The binder covers the outer face of a β-sheet in the PX domain of human neutrophil cytosol factor 1, a surface where hydrophobic side chains lie among charged ones.

The target sequence is: TFIRHIALLGFEKRFVPSQHYVYMFLVKWQDLSEKVVYRRFTEIYEFHKTLKEMFPIEAGAINPENRIIPHLPAPKWFDGQRAAENRQGTLTEYCSTLMSLPTKISRCPHLLDFFKVRPDDL

The starting binder, a nanobody numbered sequentially along its chain, is: QWQLVESGGGLVQAGGSLRLSCTASGFTISTYVMGWYRQTAGNEREWVAFILPSGRTSYADSVKGRFTISRDNAKNTVYLQMNSLKPEDTAVYYCAALRRSTGGLSWGQGTPVTVSS

Folding the sequences together gives this model.
Amino acid sequence: TFIRHIALLGFEKRFVPSQHYVYMFLVKWQDLSEKVVYRRFTEIYEFHKTLKEMFPIEAGAINPENRIIPHLPAPKWFDGQRAAENRQGTLTEYCSTLMSLPTKISRCPHLLDFFKVRPDDL
Amino acid sequence: QWQLVESGGGLVQAGGSLRLSCTASGFTISTYVMGWYRQTAGNEREWVAFILPSGRTSYADSVKGRFTISRDNAKNTVYLQMNSLKPEDTAVYYCAALRRSTGGLSWGQGTPVTVSS
């Protein structure tokens, strides 16, 4: 199983357990099924950090010239609606770049698990 | 039972405009993610536009600035205003709705659009 395409549809305000924003991703899977999943930026950033730990060469940790994993700016503790709006372009490009990476990265279990439908997405 | 019925497709010259409509039954569109997809011969369906329950919209790069998605909650209808049409916009256009029970999309039957040069 692998992902063919990820598109950012936008973001949505949520209120439970407290007010926050989630990004809406349309994920097209190998079997051509399309699913929408919701992720907070903090989750996306933690996913990004783990991906870099799994692939230190491709993250540029050994030699910066070898970096192919895209950059993702860290969350700020004062993130509101404007921050969510500003991140849409960045996240769109980030996901597009992830899908273009070598299959050992773009199809790794950590990446696939991150984009699977969760109970909270329903 | 959810149903989505598209209308408004047809033949139009390049540079022209069309407005597609999608009337929903079996659910109230105002609280659902609604969208439009299109499919050209021999290719997979591709997303075109989405409108979120909040009213926020999202567009594929190929249609930004030319297409506008909107809705009329009182008529339970979603629209796609297509301006400055190009021959590459020729496709069957499908209305889509997100089913929260599965996280997947439900589709209409499609309405063909042909843009002649």

All structures and binding outcomes here are computational estimates, and none has been measured. Each design mutates the best design so far.

The first design changes serine 58 to asparagine in the binder's CDR2 loop. The starting nanobody has no reliable placement on the target, so the serine's contacts are unknown. The mutation is predicted to strengthen binding and is kept. Asn58 hydrogen-bonds to the backbone of target Leu8 and Leu9 and rests against Leu9. Its amide reaches farther than a serine hydroxyl, which probably helps it anchor to this strand.

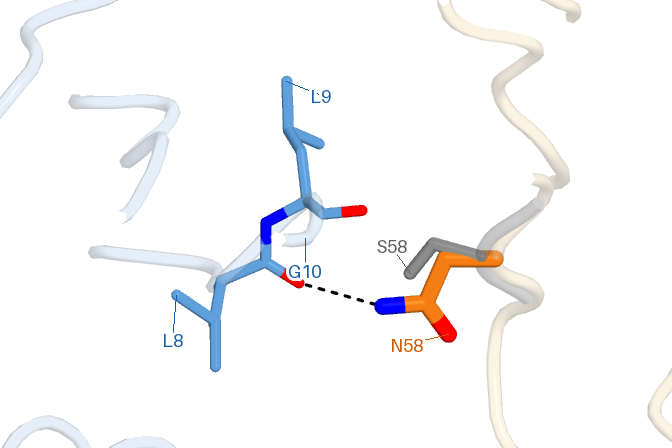
Serine 58 to asparagine beside target Leu8, Leu9 and Gly10, with the old side chain gray, the new one orange and the target blue. These views use one predicted model apiece and draw its polar contacts as dashes; the text goes by what most predictions agree on, which may be fewer bonds.

In CDR3, the next design changes glycine 104 to glutamate. The glycine only grazes target Glu34 and Lys35. Predicted binding weakens greatly, and the glycine stays. The model no longer settles on a placement, so no contacts explain the loss.

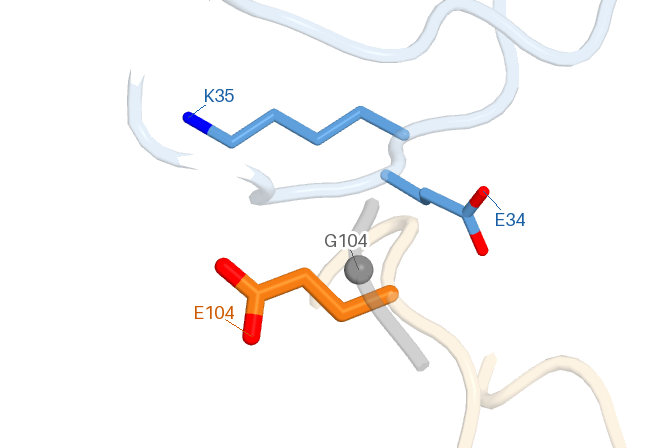
Glycine 104 to glutamate, with target Glu34 and Lys35.

One position earlier comes glycine 103 to alanine, where the binder's backbone hydrogen-bonds to that of target Val36. This is predicted to strengthen binding greatly and is carried forward. Ala103 keeps the bond and adds contact with target Val117. The methyl group likely fills a small space and may also stiffen the loop.

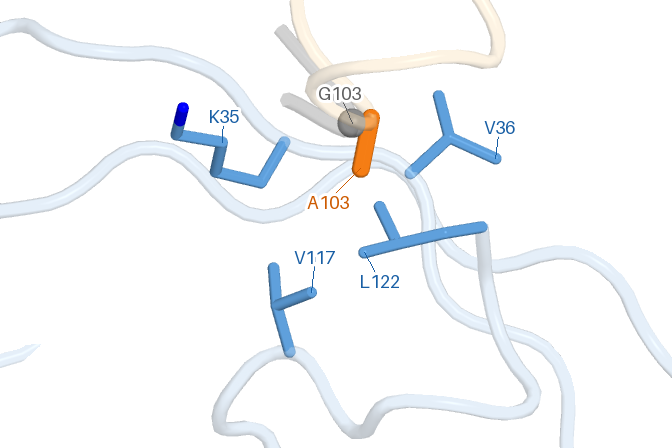
Glycine 103 to alanine, with target Lys35, Val36, Val117 and Leu122.

The next design pairs threonine 102 to isoleucine with glycine 104 to glutamate. The threonine's backbone hydrogen-bonds to target Lys35, while the glycine brushes target Glu34 and Lys35. Together they are predicted to weaken binding greatly, and neither is kept. Glu104 forms a salt bridge with Lys35, but Ile102 lacks the hydrogen bond and only skims target Lys35 and Leu122. Elsewhere, contacts with target Met24 and Leu9 appear while others with Leu32 and Leu26 vanish, suggesting an unfavorable shift of the binder.

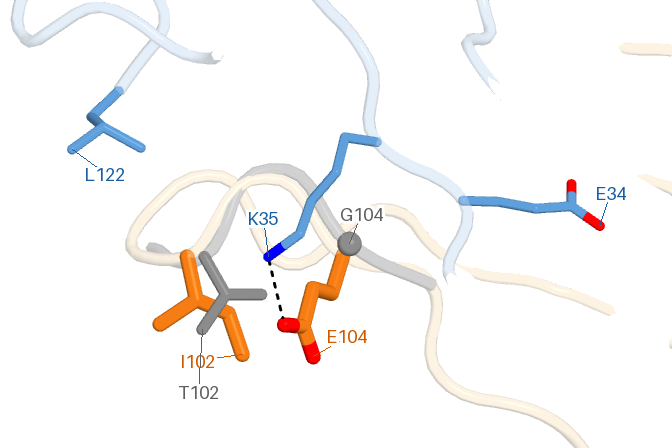
Threonine 102 to isoleucine and glycine 104 to glutamate, with target Glu34, Lys35 and Leu122.

Another design changes valine 33 to glycine in CDR1 and leucine 105 to phenylalanine in CDR3. Both old residues make only glancing contact, the valine with target Met24 and the leucine with target Leu26 and Glu34. Binding is predicted to strengthen, and both mutations stay. Gly33 has no lasting contact, whereas Phe105 lies against target Leu26 and Val36. Binder Trp47 gains target Leu9, binder Arg56 gains target Gln81, and binder Phe50 trades target Leu26 for Met24. The larger ring plausibly covers the hydrophobic patch better, though its effect cannot be separated from the glycine's.

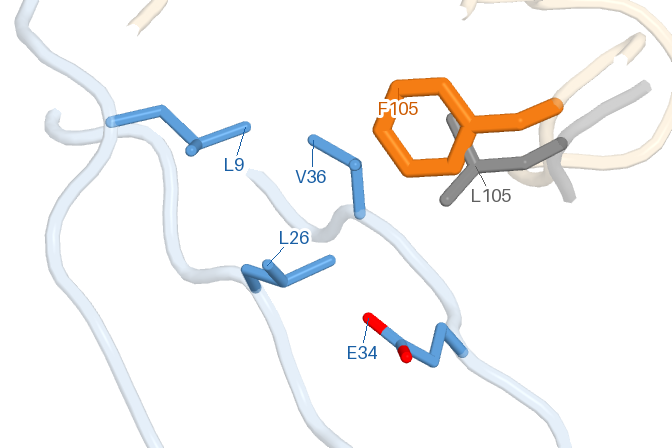
Leucine 105 to phenylalanine, with target Leu9, Leu26, Glu34 and Val36.

Next come tyrosine 32 to histidine in CDR1, and leucine 52 to proline and serine 54 to aspartate in CDR2. Only the leucine has a steady partner, target Met24. Predicted binding is essentially unchanged, and the set is dropped. None of the new residues holds a contact. Binder Arg100 gains target Leu122, perhaps offsetting losses at Met24, Gln81 and Lys35.

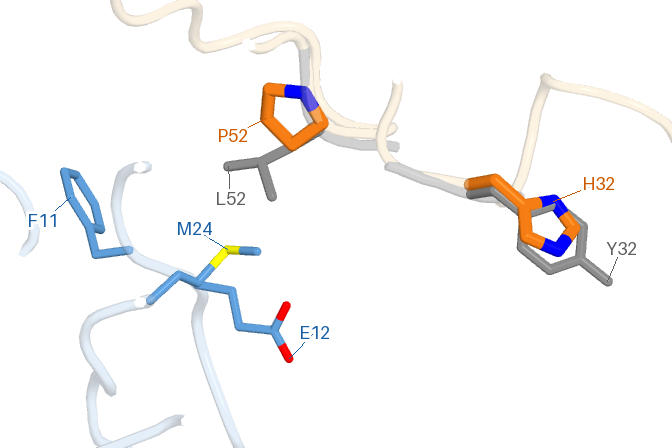
Leucine 52 to proline and tyrosine 32 to histidine, with target Phe11, Glu12 and Met24.

Threonine 102 to isoleucine and glycine 104 to glutamate now return, in a binder carrying Gly33 and Phe105. The threonine's backbone again bonds to target Lys35, and the glycine grazes target Glu34. The pair is predicted to strengthen binding slightly and is kept. Ile102 skims target Lys35 and Leu122, Glu104 forms its salt bridge with Lys35, and Ala103 loses touch with that lysine. Phe105 also reaches target Leu9. The same salt bridge formed when this pair fared badly, so the difference probably lies in how Gly33 and Phe105 seat the binder.

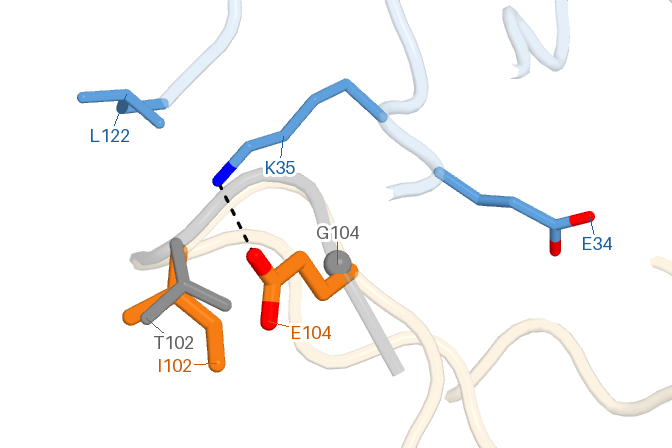
Threonine 102 to isoleucine and glycine 104 to glutamate, beside target Glu34, Lys35 and Leu122.

The following design changes arginine 56 to methionine in CDR2 and serine 101 to methionine in CDR3. The arginine lies on target Phe11 and forms a salt bridge with target Glu85, while the serine just reaches target Leu122. Binding is expected to stay about level, and neither mutation is adopted. Met56 rests on target Gly10 and Phe11, possibly compensating for the lost salt bridge, and Met101 touches Leu122 just as lightly.

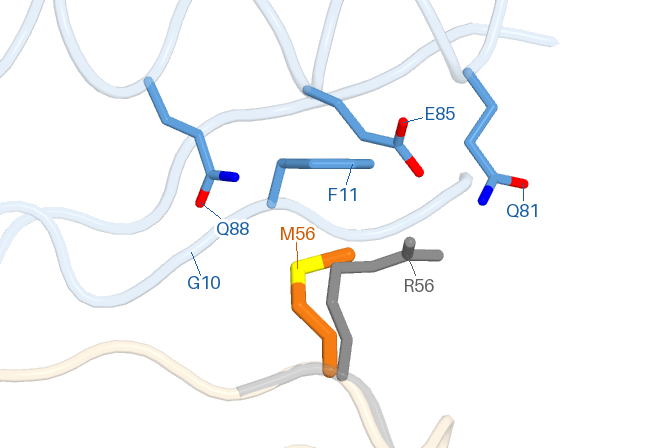
Arginine 56 to methionine, with target Gly10, Phe11, Gln81, Glu85 and Gln88.

Within CDR1, a design combines threonine 28 to isoleucine, threonine 31 to aspartate and tyrosine 32 to histidine. None of the old residues steadily touches the target. Predicted binding hardly moves, and the mutations are set aside. The new residues also stay off the target, which likely explains this, although binder Phe105 loses target Val36.

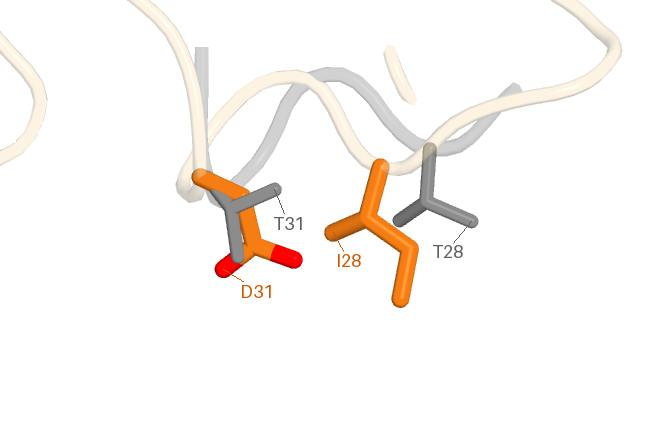
Threonine 28 to isoleucine and threonine 31 to aspartate, with no target residue close enough to draw.

Serine 30 to arginine is then paired with threonine 31 to aspartate, again at CDR1 positions without lasting contacts. No appreciable change in binding is predicted, and the pair is dropped. Neither new charge finds a target partner.

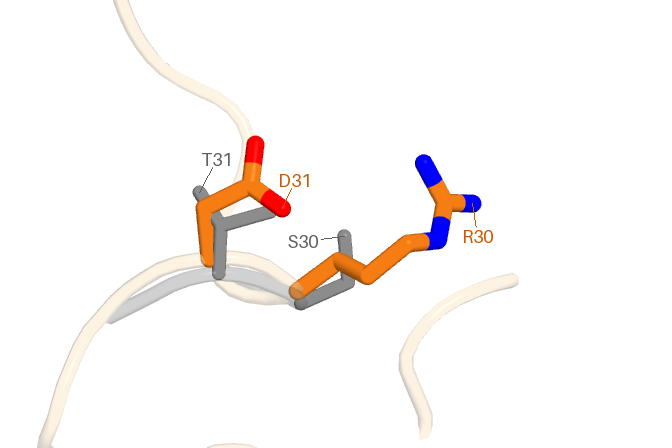
Serine 30 to arginine and threonine 31 to aspartate, with no target residue nearby.

Threonine 31 to aspartate is also tried alone, the threonine still having no steady contact. Modelled binding stays much the same, so the threonine remains. Asp31 has no partner either. Binder Arg56 loses its salt bridge with target Glu85, and binder Asp61 nears the like-charged target Glu93, apparently at little cost.

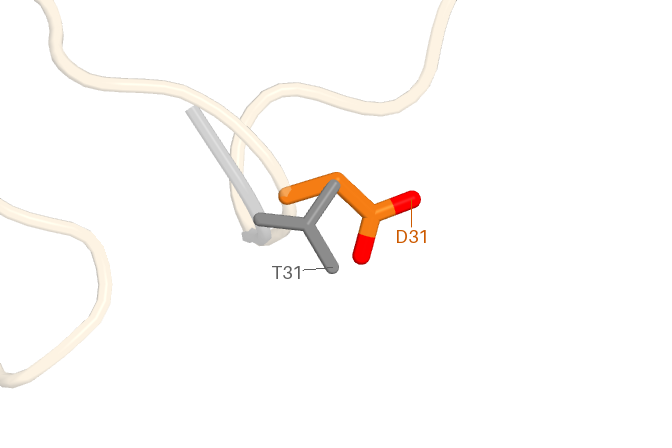
Threonine 31 to aspartate, with no target residue in range.

The next design changes arginine 56 to tryptophan in CDR2, along with leucine 98 to isoleucine and arginine 100 to tyrosine in CDR3. Arg56 lies on target Phe11 and pairs with Glu85, and Leu98 rests on target Val36. Arg100 forms a salt bridge with target Glu12 near the like-charged Arg14, leans on target Tyr38 and Leu122, and hydrogen-bonds to the backbone of target Asp121. The mutations are predicted to weaken binding greatly and are discarded. The binder has no dependable placement, so its new contacts are unknown. Losing the Arg100 network is a plausible cause, but any of the three could contribute.

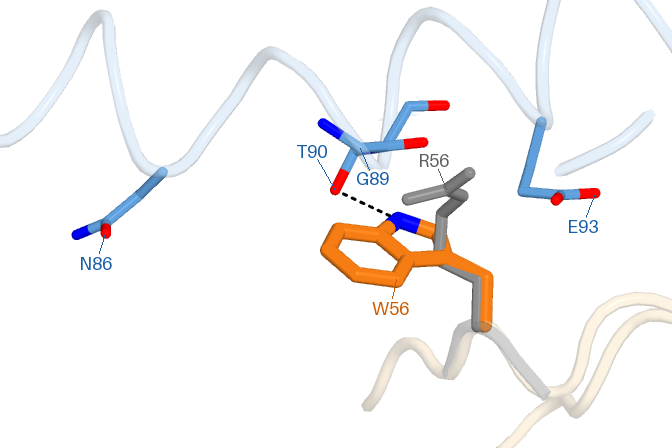
Arginine 56 to tryptophan, with the old binder overlaid on the new pose, beside target Asn86, Gly89, Thr90 and Glu93.

Another combination is threonine 28 to isoleucine, serine 30 to arginine and serine 54 to aspartate. None of the old residues holds a target contact. The set is predicted to strengthen binding and is kept. The new residues make no steady contacts either. Binder Arg56 exchanges its salt bridge with target Glu85 for a hydrogen bond to the backbone of target Phe11, and binder Tyr37 leaves target Leu26. These contacts do not clearly explain the gain, and no single mutation can be credited.

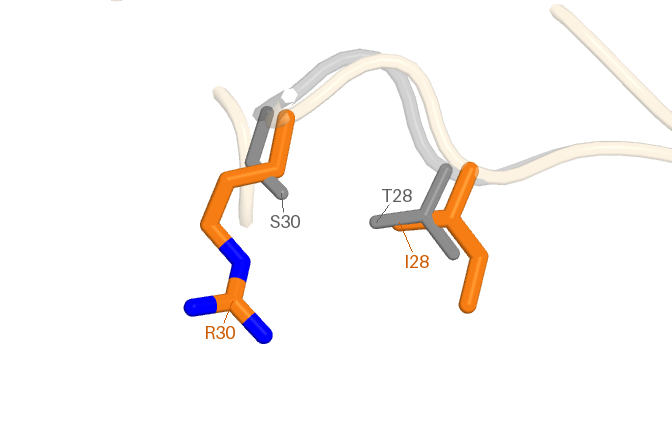
Threonine 28 to isoleucine and serine 30 to arginine, with no target residue close enough to draw.

Phenylalanine 50 to leucine in CDR2 is then combined with serine 101 to valine in CDR3. The phenylalanine covers target Leu9 and Met24, and the serine brushes target Leu122. This is predicted to weaken binding, and neither mutation is kept. Leu50 holds Leu9 but loses Met24, while Val101 still only brushes Leu122. Several other contacts rearrange, including binder Trp47 leaving target Ala7. The smaller leucine probably cannot span the hydrophobic patch, though the valine may share the blame.

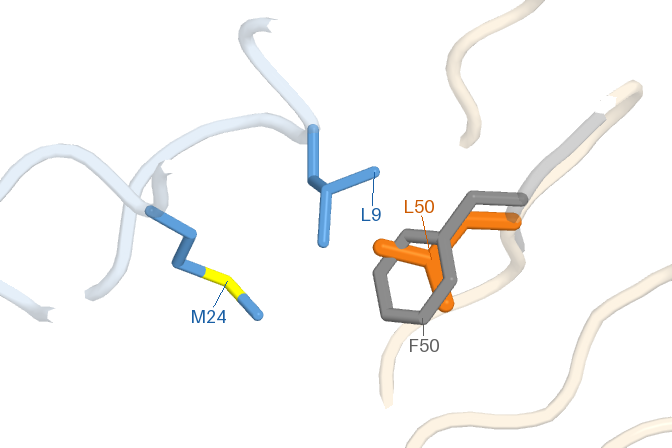
Phenylalanine 50 to leucine, with target Leu9 and Met24.

The best design overall carries Ile28, Arg30, Gly33, Asp54, Asn58, Ile102, Ala103, Glu104 and Phe105. It has a confidently modelled interface and is predicted to bind far more strongly than the starting nanobody.

Its sequence is: QWQLVESGGGLVQAGGSLRLSCTASGFIIRTYGMGWYRQTAGNEREWVAFILPDGRTNYADSVKGRFTISRDNAKNTVYLQMNSLKPEDTAVYYCAALRRSIAEFSWGQGTPVTVSS

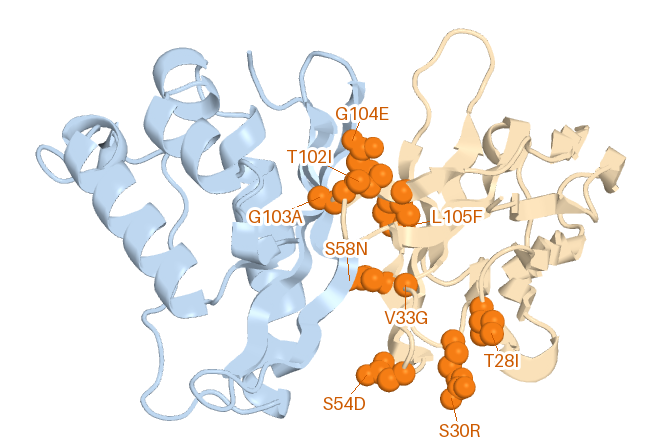
The whole final complex, with the target pale blue, the binder pale orange and the side chains that differ from the start as orange spheres.

The predictions favor a binder that covers target Leu9, Met24, Leu26 and Val36 with large hydrophobic side chains, here Trp47, Phe50, Leu98 and Phe105. They also favor an amide at binder position 58 to reach the backbone of target Leu8, and a small alanine at 103 that touches target Val117 while its backbone pairs with Val36. Around this core, complementary charges meet: binder Arg100 with target Glu12, and binder Glu44 with target Arg4 and Lys28. Glutamate at 104 can pair with target Lys35, but is favored only slightly, and only alongside Gly33, Ile102 and Phe105. The changes to avoid are that glutamate without this setting, and combinations that shrink Phe50 or replace Arg56, Leu98 and Arg100 together.